Designing a nanobody against a HIT domain-containing protein

An aspartate projects from a helix of the target, a HIT domain-containing protein from Coriobacteriales, placing a negative charge next to a stretch of alanines and isoleucines. This helix and a nearby strand form the core of the site that a 122-residue nanobody is designed to recognize. All structures and outcomes described here come from a structural model, so they are plausible predictions that no experiment has checked.

Target sequence: MSGTEPVIWSDENFEIRLPNRPHVDRDDGGHLVVYPKRDVSFRSELPVQEAQALAVLLQALEEAYLFAMRARGLDMVWLNIQDNGNWSLLTDKPRHFHVHLYGRCRTEHGQTPGQALVFPDPHSAIYDEKKQLDEGDIAAIIDRLEANIQKLASQEHGQPYPLR

Starting nanobody: QVQLQESGGGLVQAGGSLRLSCAAAGRTDGIVSMGWFRQAPGKEREFVGTMLWPGGNTYYADSVKGRFIISRDNAKNTVYLQMNSLKPEDTAVYYCAAVAFDKEENRYKRYWGQGTQVTVSS

Residues are numbered sequentially along each chain, without an antibody numbering scheme. At the start, the nanobody's CDR3 loop pairs with the backbone of target Val7, while its Arg110 forms salt bridges with target Asp143 and Glu146. CDR1 and CDR2 lie against the same helix, and CDR2 also reaches target Ala71 and Arg72. Each round mutates the running best and is compared with it. All mutations are in the nanobody.

Round 1. F101Y adds a hydroxyl to Phe101, a CDR3 residue that grazes target Pro6. Predicted binding is essentially unchanged. The tyrosine makes the same light contact, and its hydroxyl apparently finds no useful partner. The starting design remains the running best.

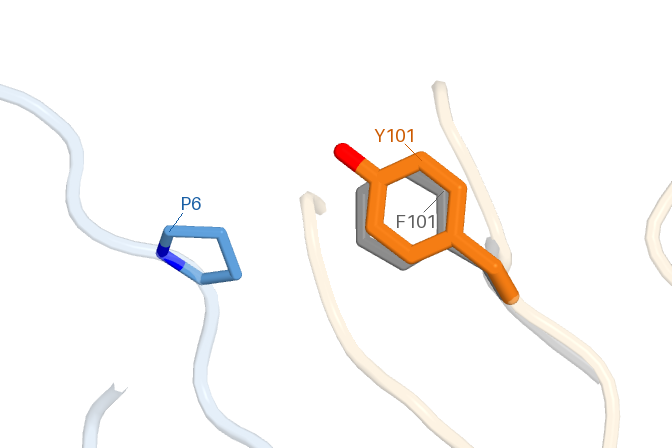
F101Y beside target Pro6, with the old side chain in gray, the new one in orange and target residues in blue. Each close-up shows one of several predicted models, with close polar atoms joined by dashes; the description keeps to bonds found in a majority of the models.

Round 2. N57D+Y108S changes two loops. Asn57 in CDR2 lightly touches target Arg72, while Tyr108 in CDR3 shares a backbone hydrogen bond with target Val7 and rests against Ile8, Ile138 and Ile142. The modelled interaction gets much weaker, and the pair is discarded. Asp57 gains a salt bridge with Arg72, but Ser108 loses the backbone bond and only skims target Ile8, Trp9 and Glu146. Nanobody Leu52 and Val99 also lose their contacts with target Gly136 and Ile142, respectively. Removing the ring from its hydrophobic bed is the likely cause, although the two mutations are not separated.

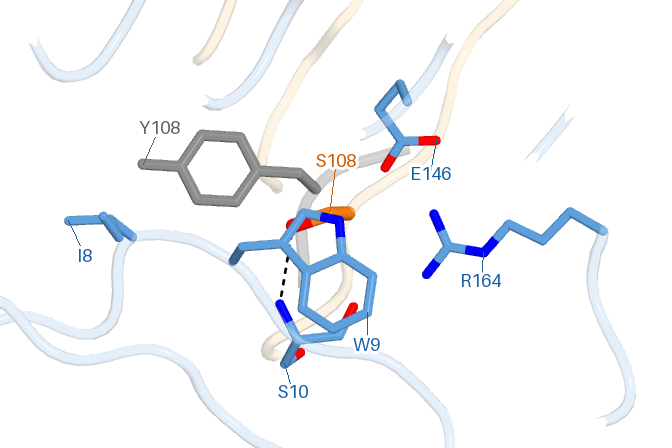
Y108S with target Ile8, Trp9, Ser10, Glu146 and Arg164, the old binder superimposed on the new pose.

Round 3. T50R lengthens and charges Thr50, a CDR2 residue that touches target Asp143 and hydrogen-bonds to it. The modelled interface is about as good as before, so threonine stays. Arg50 forms a salt bridge with Asp143 and reaches target Ala140, and the backbone of nanobody Arg45 gains a hydrogen bond to target Gln150. However, nanobody Val32 and Leu52 slip off target Ala139, and Tyr108 off Ile142. The polar gains may simply be offset by the lost packing.

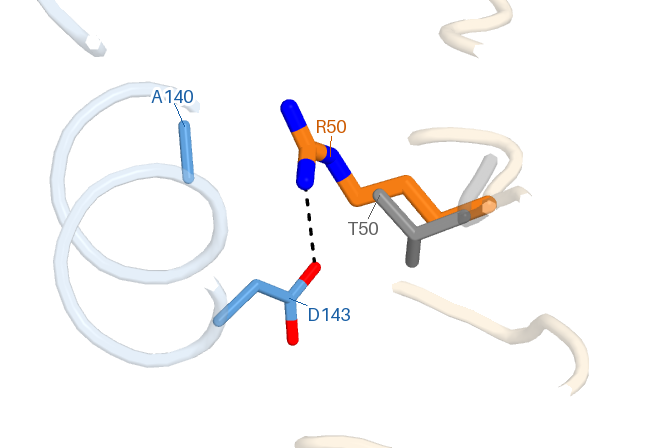
T50R with target Ala140 and Asp143.

Round 4. L52T shortens Leu52 in CDR2, which lies against target Arg72, Gly136, Ala139 and Ala140. Predicted binding hardly changes. Thr52 only brushes those same residues, which suggests that close packing here contributes little. Leucine is retained.

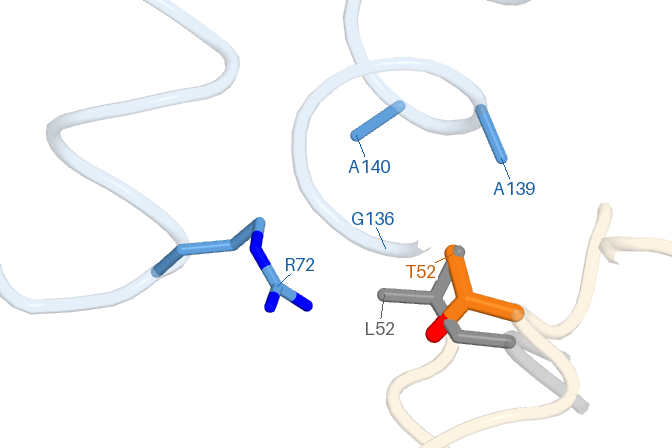
L52T with target Arg72, Gly136, Ala139 and Ala140.

Round 5. P54K replaces Pro54 in CDR2, which has a glancing contact with target Glu135. The variant is predicted to bind more tightly and becomes the running best. Lys54 also just grazes Glu135, with no salt bridge. Elsewhere, nanobody Phe47 gains contact with target Asp143 and Tyr59 with Arg72, while Val32 and Leu52 lose Ala139. A positive charge near an acidic helix may help, as may releasing the backbone from proline's ring, but the contacts do not settle the matter.

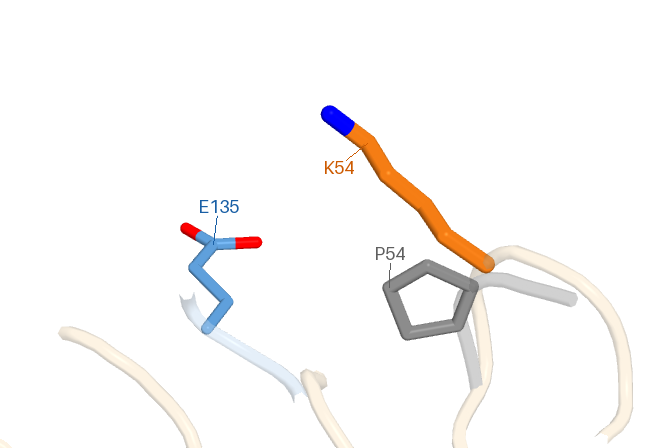
P54K beside target Glu135.

Round 6. S33L enlarges Ser33 in CDR1, which sits just within reach of target Ala139 and Asp143. The modelled interface deteriorates sharply, and serine stays. The model can no longer place the nanobody reliably, so there are no new contacts to read. Probably the space against the helix is too tight for leucine.

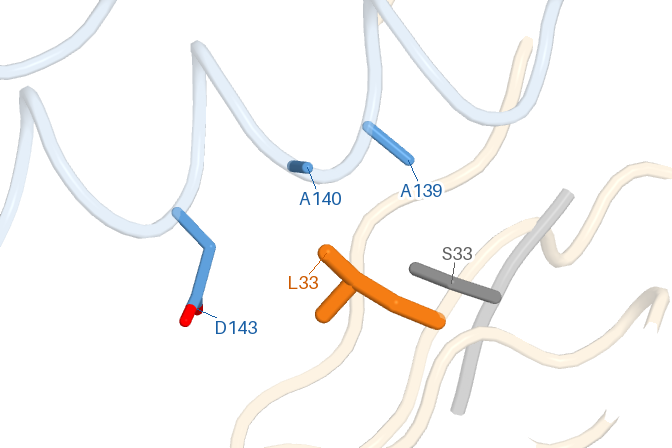
S33L with target Ala139, Ala140 and Asp143.

Round 7. Y108N alters Tyr108 alone, the CDR3 residue that pairs with target Val7 and covers Ile8, Ile138 and Ile142. Predicted binding is far weaker, and the mutation is rejected. No dependable binding mode emerges. A small polar amide is a poor match for isoleucines, and this single change supports the view that losing the ring drove the result in round 2.

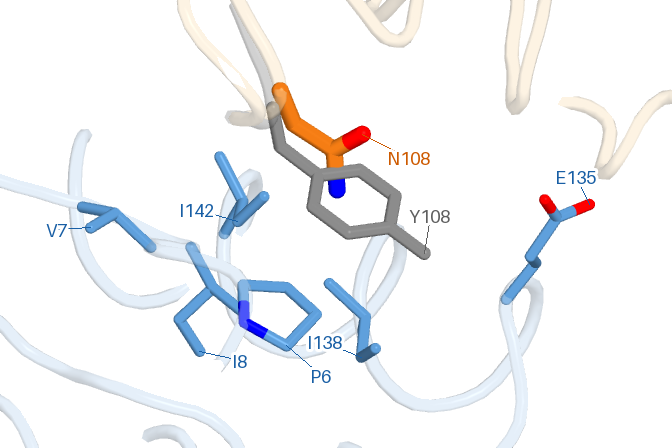
Y108N superimposed on the earlier design's pose, with target Pro6, Val7, Ile8, Glu135, Ile138 and Ile142.

Round 8. Y59D+Y108K exchanges two tyrosines for charged residues. Tyr59 in CDR2 contacts target Ala71 and Arg72 and hydrogen-bonds to the latter, while Tyr108 occupies the isoleucine patch beside target Val7. The modelled interaction gets much weaker, and neither mutation is kept. The nanobody's position is again uncertain. Burying lysine's charge among isoleucines would be costly and could explain the result, leaving the effect of Asp59 unknown.

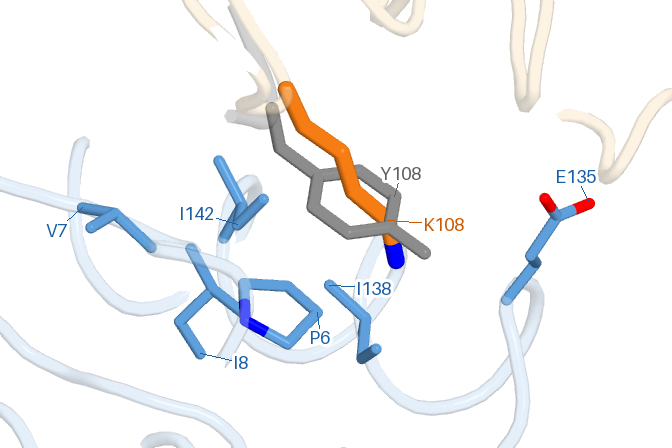
Y108K superimposed on the earlier design's pose, with target Pro6, Val7, Ile8, Glu135, Ile138 and Ile142.

Round 9. S33M+N57P changes Ser33, which lightly touches target Ala139 and Asp143, and Asn57, which brushes target Arg72. Predicted binding is greatly reduced, and the running best stands. The model settles on no trustworthy complex. Methionine may crowd the helix as leucine seems to, though proline could also distort CDR2.

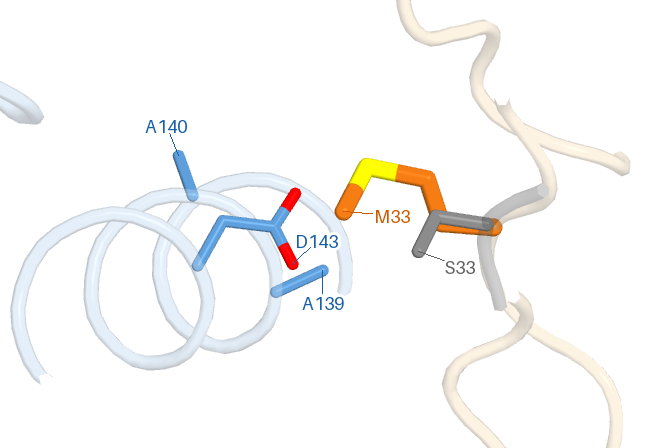
S33M with target Ala139, Ala140 and Asp143.

Round 10. K54F+N106I introduces two hydrophobic residues. Lys54 grazes target Glu135. Asn106 in CDR3 hydrogen-bonds to the backbone of target Thr4, touches Pro6 and pairs its own backbone with Val7. This variant is predicted to bind more weakly and is set aside. Ile106 keeps the Val7 pairing and lies against Thr4 and Pro6, but loses the hydrogen bond to Thr4. Phe54 still only grazes Glu135, and the Phe47 and Tyr59 contacts gained in round 5 disappear. Either the lost amide or the lost lysine could be responsible.

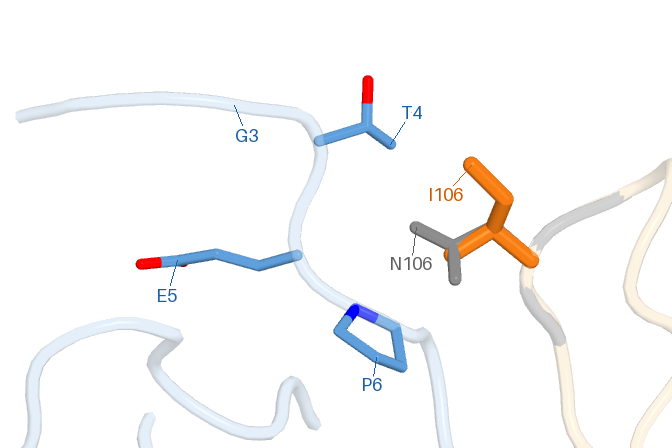
N106I with target Gly3, Thr4, Glu5 and Pro6.

Round 11. N57S+Y59V shrinks two CDR2 residues. Asn57 lightly touches target Arg72, and Tyr59 lies against Ala71 and Arg72, hydrogen-bonding to the arginine. The modelled interface improves, and both mutations join Lys54 in the running best. Neither new residue keeps a consistent contact with the target, and nanobody Leu52 also leaves Arg72. Lost contacts do not by themselves explain a gain, but drawing back from this edge may let the rest of the nanobody sit more comfortably.

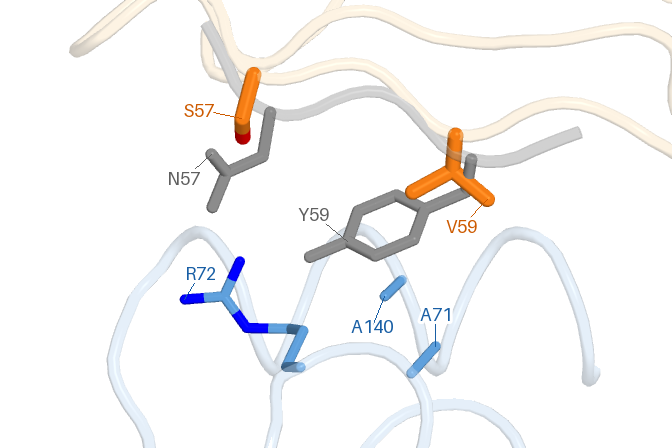
Y59V and N57S with target Ala71, Arg72 and Ala140.

Round 12. S33A removes the hydroxyl from Ser33, which now just touches target Ala139. Predicted binding is weaker, so serine is kept. Ala33 makes the same faint contact and nanobody Thr50 regains its hydrogen bond to target Asp143, so the contacts give no clear reason. Since alanine is smaller, crowding cannot be the whole story at this position. The hydroxyl may support the loop's shape or suit the polar surroundings.

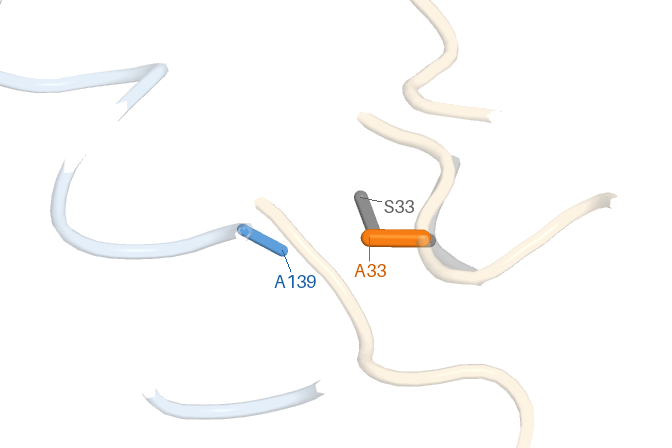
S33A beside target Ala139.

Round 13. V99L extends Val99 in CDR3, which rests on target Ala139 and Ile142. The modelled interaction is neither stronger nor weaker to any clear degree. Leu99 touches the same residues, so the extra carbon seems to be accommodated without benefit. Valine stays in the running best.

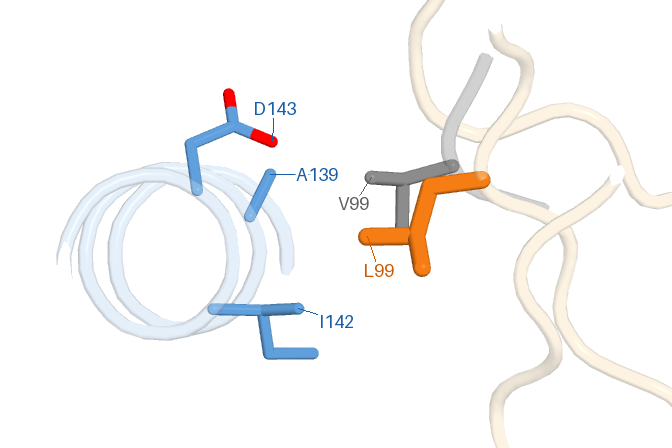
V99L with target Ala139, Ile142 and Asp143.

Round 14. V59Y restores the tyrosine in place of Val59, which has no lasting contact with the target, and leaves Ser57 as it is. Predicted binding is reduced, and valine is retained. Tyr59 reaches target Ala71 and Ala140, nanobody Val32 regains Ala139, and Thr50 touches and hydrogen-bonds to Asp143. More contacts therefore need not mean a better design. The reversal shows that valine is favored over tyrosine in this background, perhaps because the ring imposes a less suitable seating, but it does not establish what Ser57 contributes.

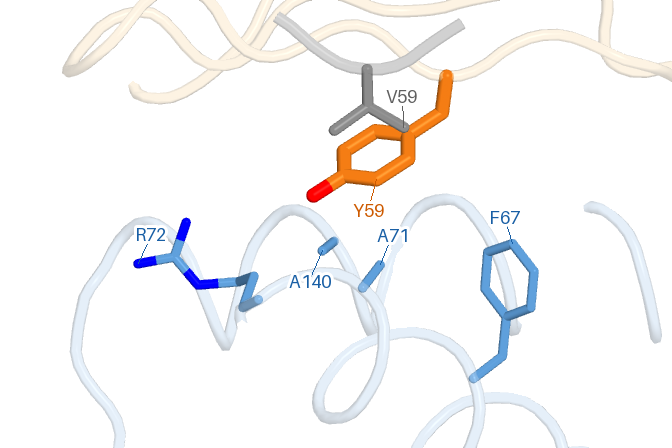
V59Y with target Phe67, Ala71, Arg72 and Ala140.

Round 15. G55R+E104A changes Gly55 in CDR2 and Glu104 in CDR3, neither of which contacts the target consistently. The modelled interaction gets weaker, and the pair is dropped. The new side chains also stay clear of the target, while nanobody Leu52 returns to target Arg72. The cause may be indirect, since glycine allows turn geometries that arginine does not, but neither mutation can be singled out.

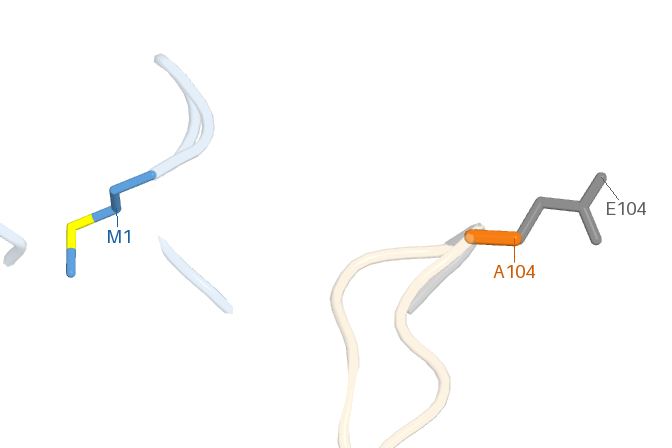
E104A with target Met1.

Round 16. L52W puts a large ring in place of Leu52, whose packing is now limited to target Gly136. The variant is predicted to bind more weakly and is not carried forward. Trp52 spreads across target Arg72, Gly136 and Ala140. The backbone of nanobody Arg45 gains a hydrogen bond to target Gln150, and Phe47 loses Asp143. Given that threonine was tolerated earlier, this position seems to need little packing, and extra bulk may shift the nanobody unfavorably.

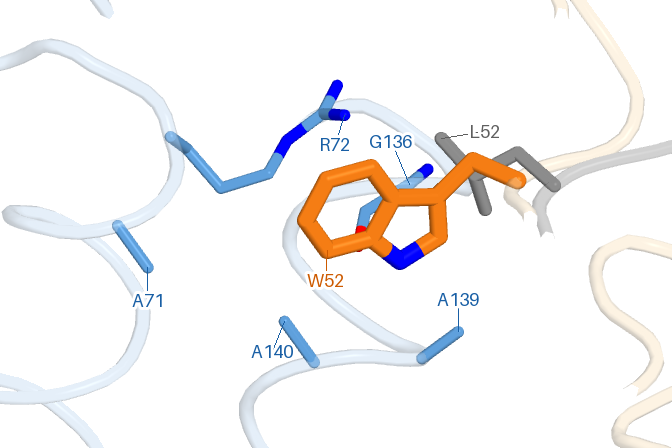
L52W with target Ala71, Arg72, Gly136, Ala139 and Ala140.

Round 17. V99I adds a carbon to Val99, which lies against target Ala139 and Ile142. Predicted binding is stronger, and this variant becomes the running best. Ile99 keeps both contacts. The Arg45 bond to target Gln150 appears and the Phe47 contact with Asp143 is lost, but both shifts also accompanied L52W and are unlikely to explain the gain. Unlike leucine, isoleucine preserves valine's branch next to the backbone, so it may fill extra space while keeping the original fit.

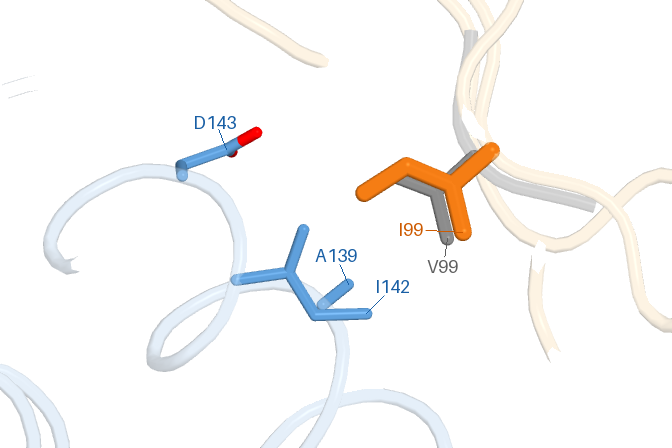
V99I with target Ala139, Ile142 and Asp143.

The best design overall carries P54K+N57S+Y59V+V99I. It is predicted to bind far more tightly than the starting nanobody, and the model is confident about its interface.

Final nanobody: QVQLQESGGGLVQAGGSLRLSCAAAGRTDGIVSMGWFRQAPGKEREFVGTMLWKGGSTVYADSVKGRFIISRDNAKNTVYLQMNSLKPEDTAVYYCAAIAFDKEENRYKRYWGQGTQVTVSS

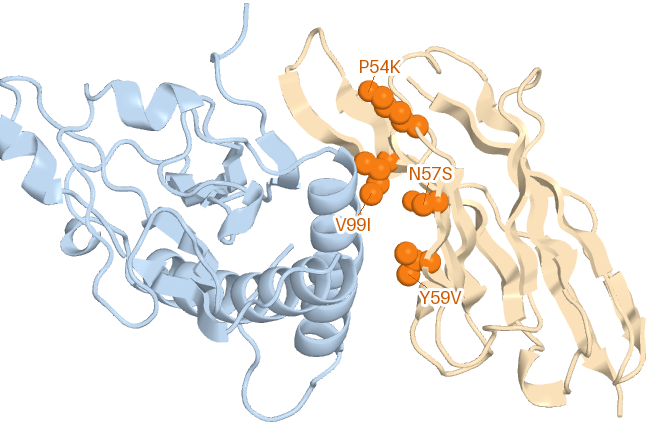
The final complex, with the target in pale blue, the nanobody in pale orange and the side chains that differ from the start as orange spheres.

The predictions favor a binder whose CDR3 bridges the target's strand and helix. Nanobody Tyr108 covers target Ile8, Ile138 and Ile142, and every variant that replaces it with a polar or charged residue fares far worse. Beside it, position 99 favors the branched, hydrophobic isoleucine against target Ala139 and Ile142. Nanobody Asn106 and Tyr108 pair with the backbone of target Val7, and Phe101 rests against Pro6.

Polar contacts surround this core. Nanobody Arg107 engages target Ser10 and Glu15, Arg110 pairs with Asp143 and Glu146, and framework residues Glu44 and Arg45 reach the helix around Gln150 and Ser154. These residues are never mutated, so their individual worth is untested.

In the other loops, the predictions favor serine at nanobody position 33, lysine over proline at 54, a modest side chain at 52 and valine over tyrosine at 59. They argue against bulk at 33 or 52, against giving up the ring at 108, and against adding contacts near target Ala71 and Arg72 for their own sake.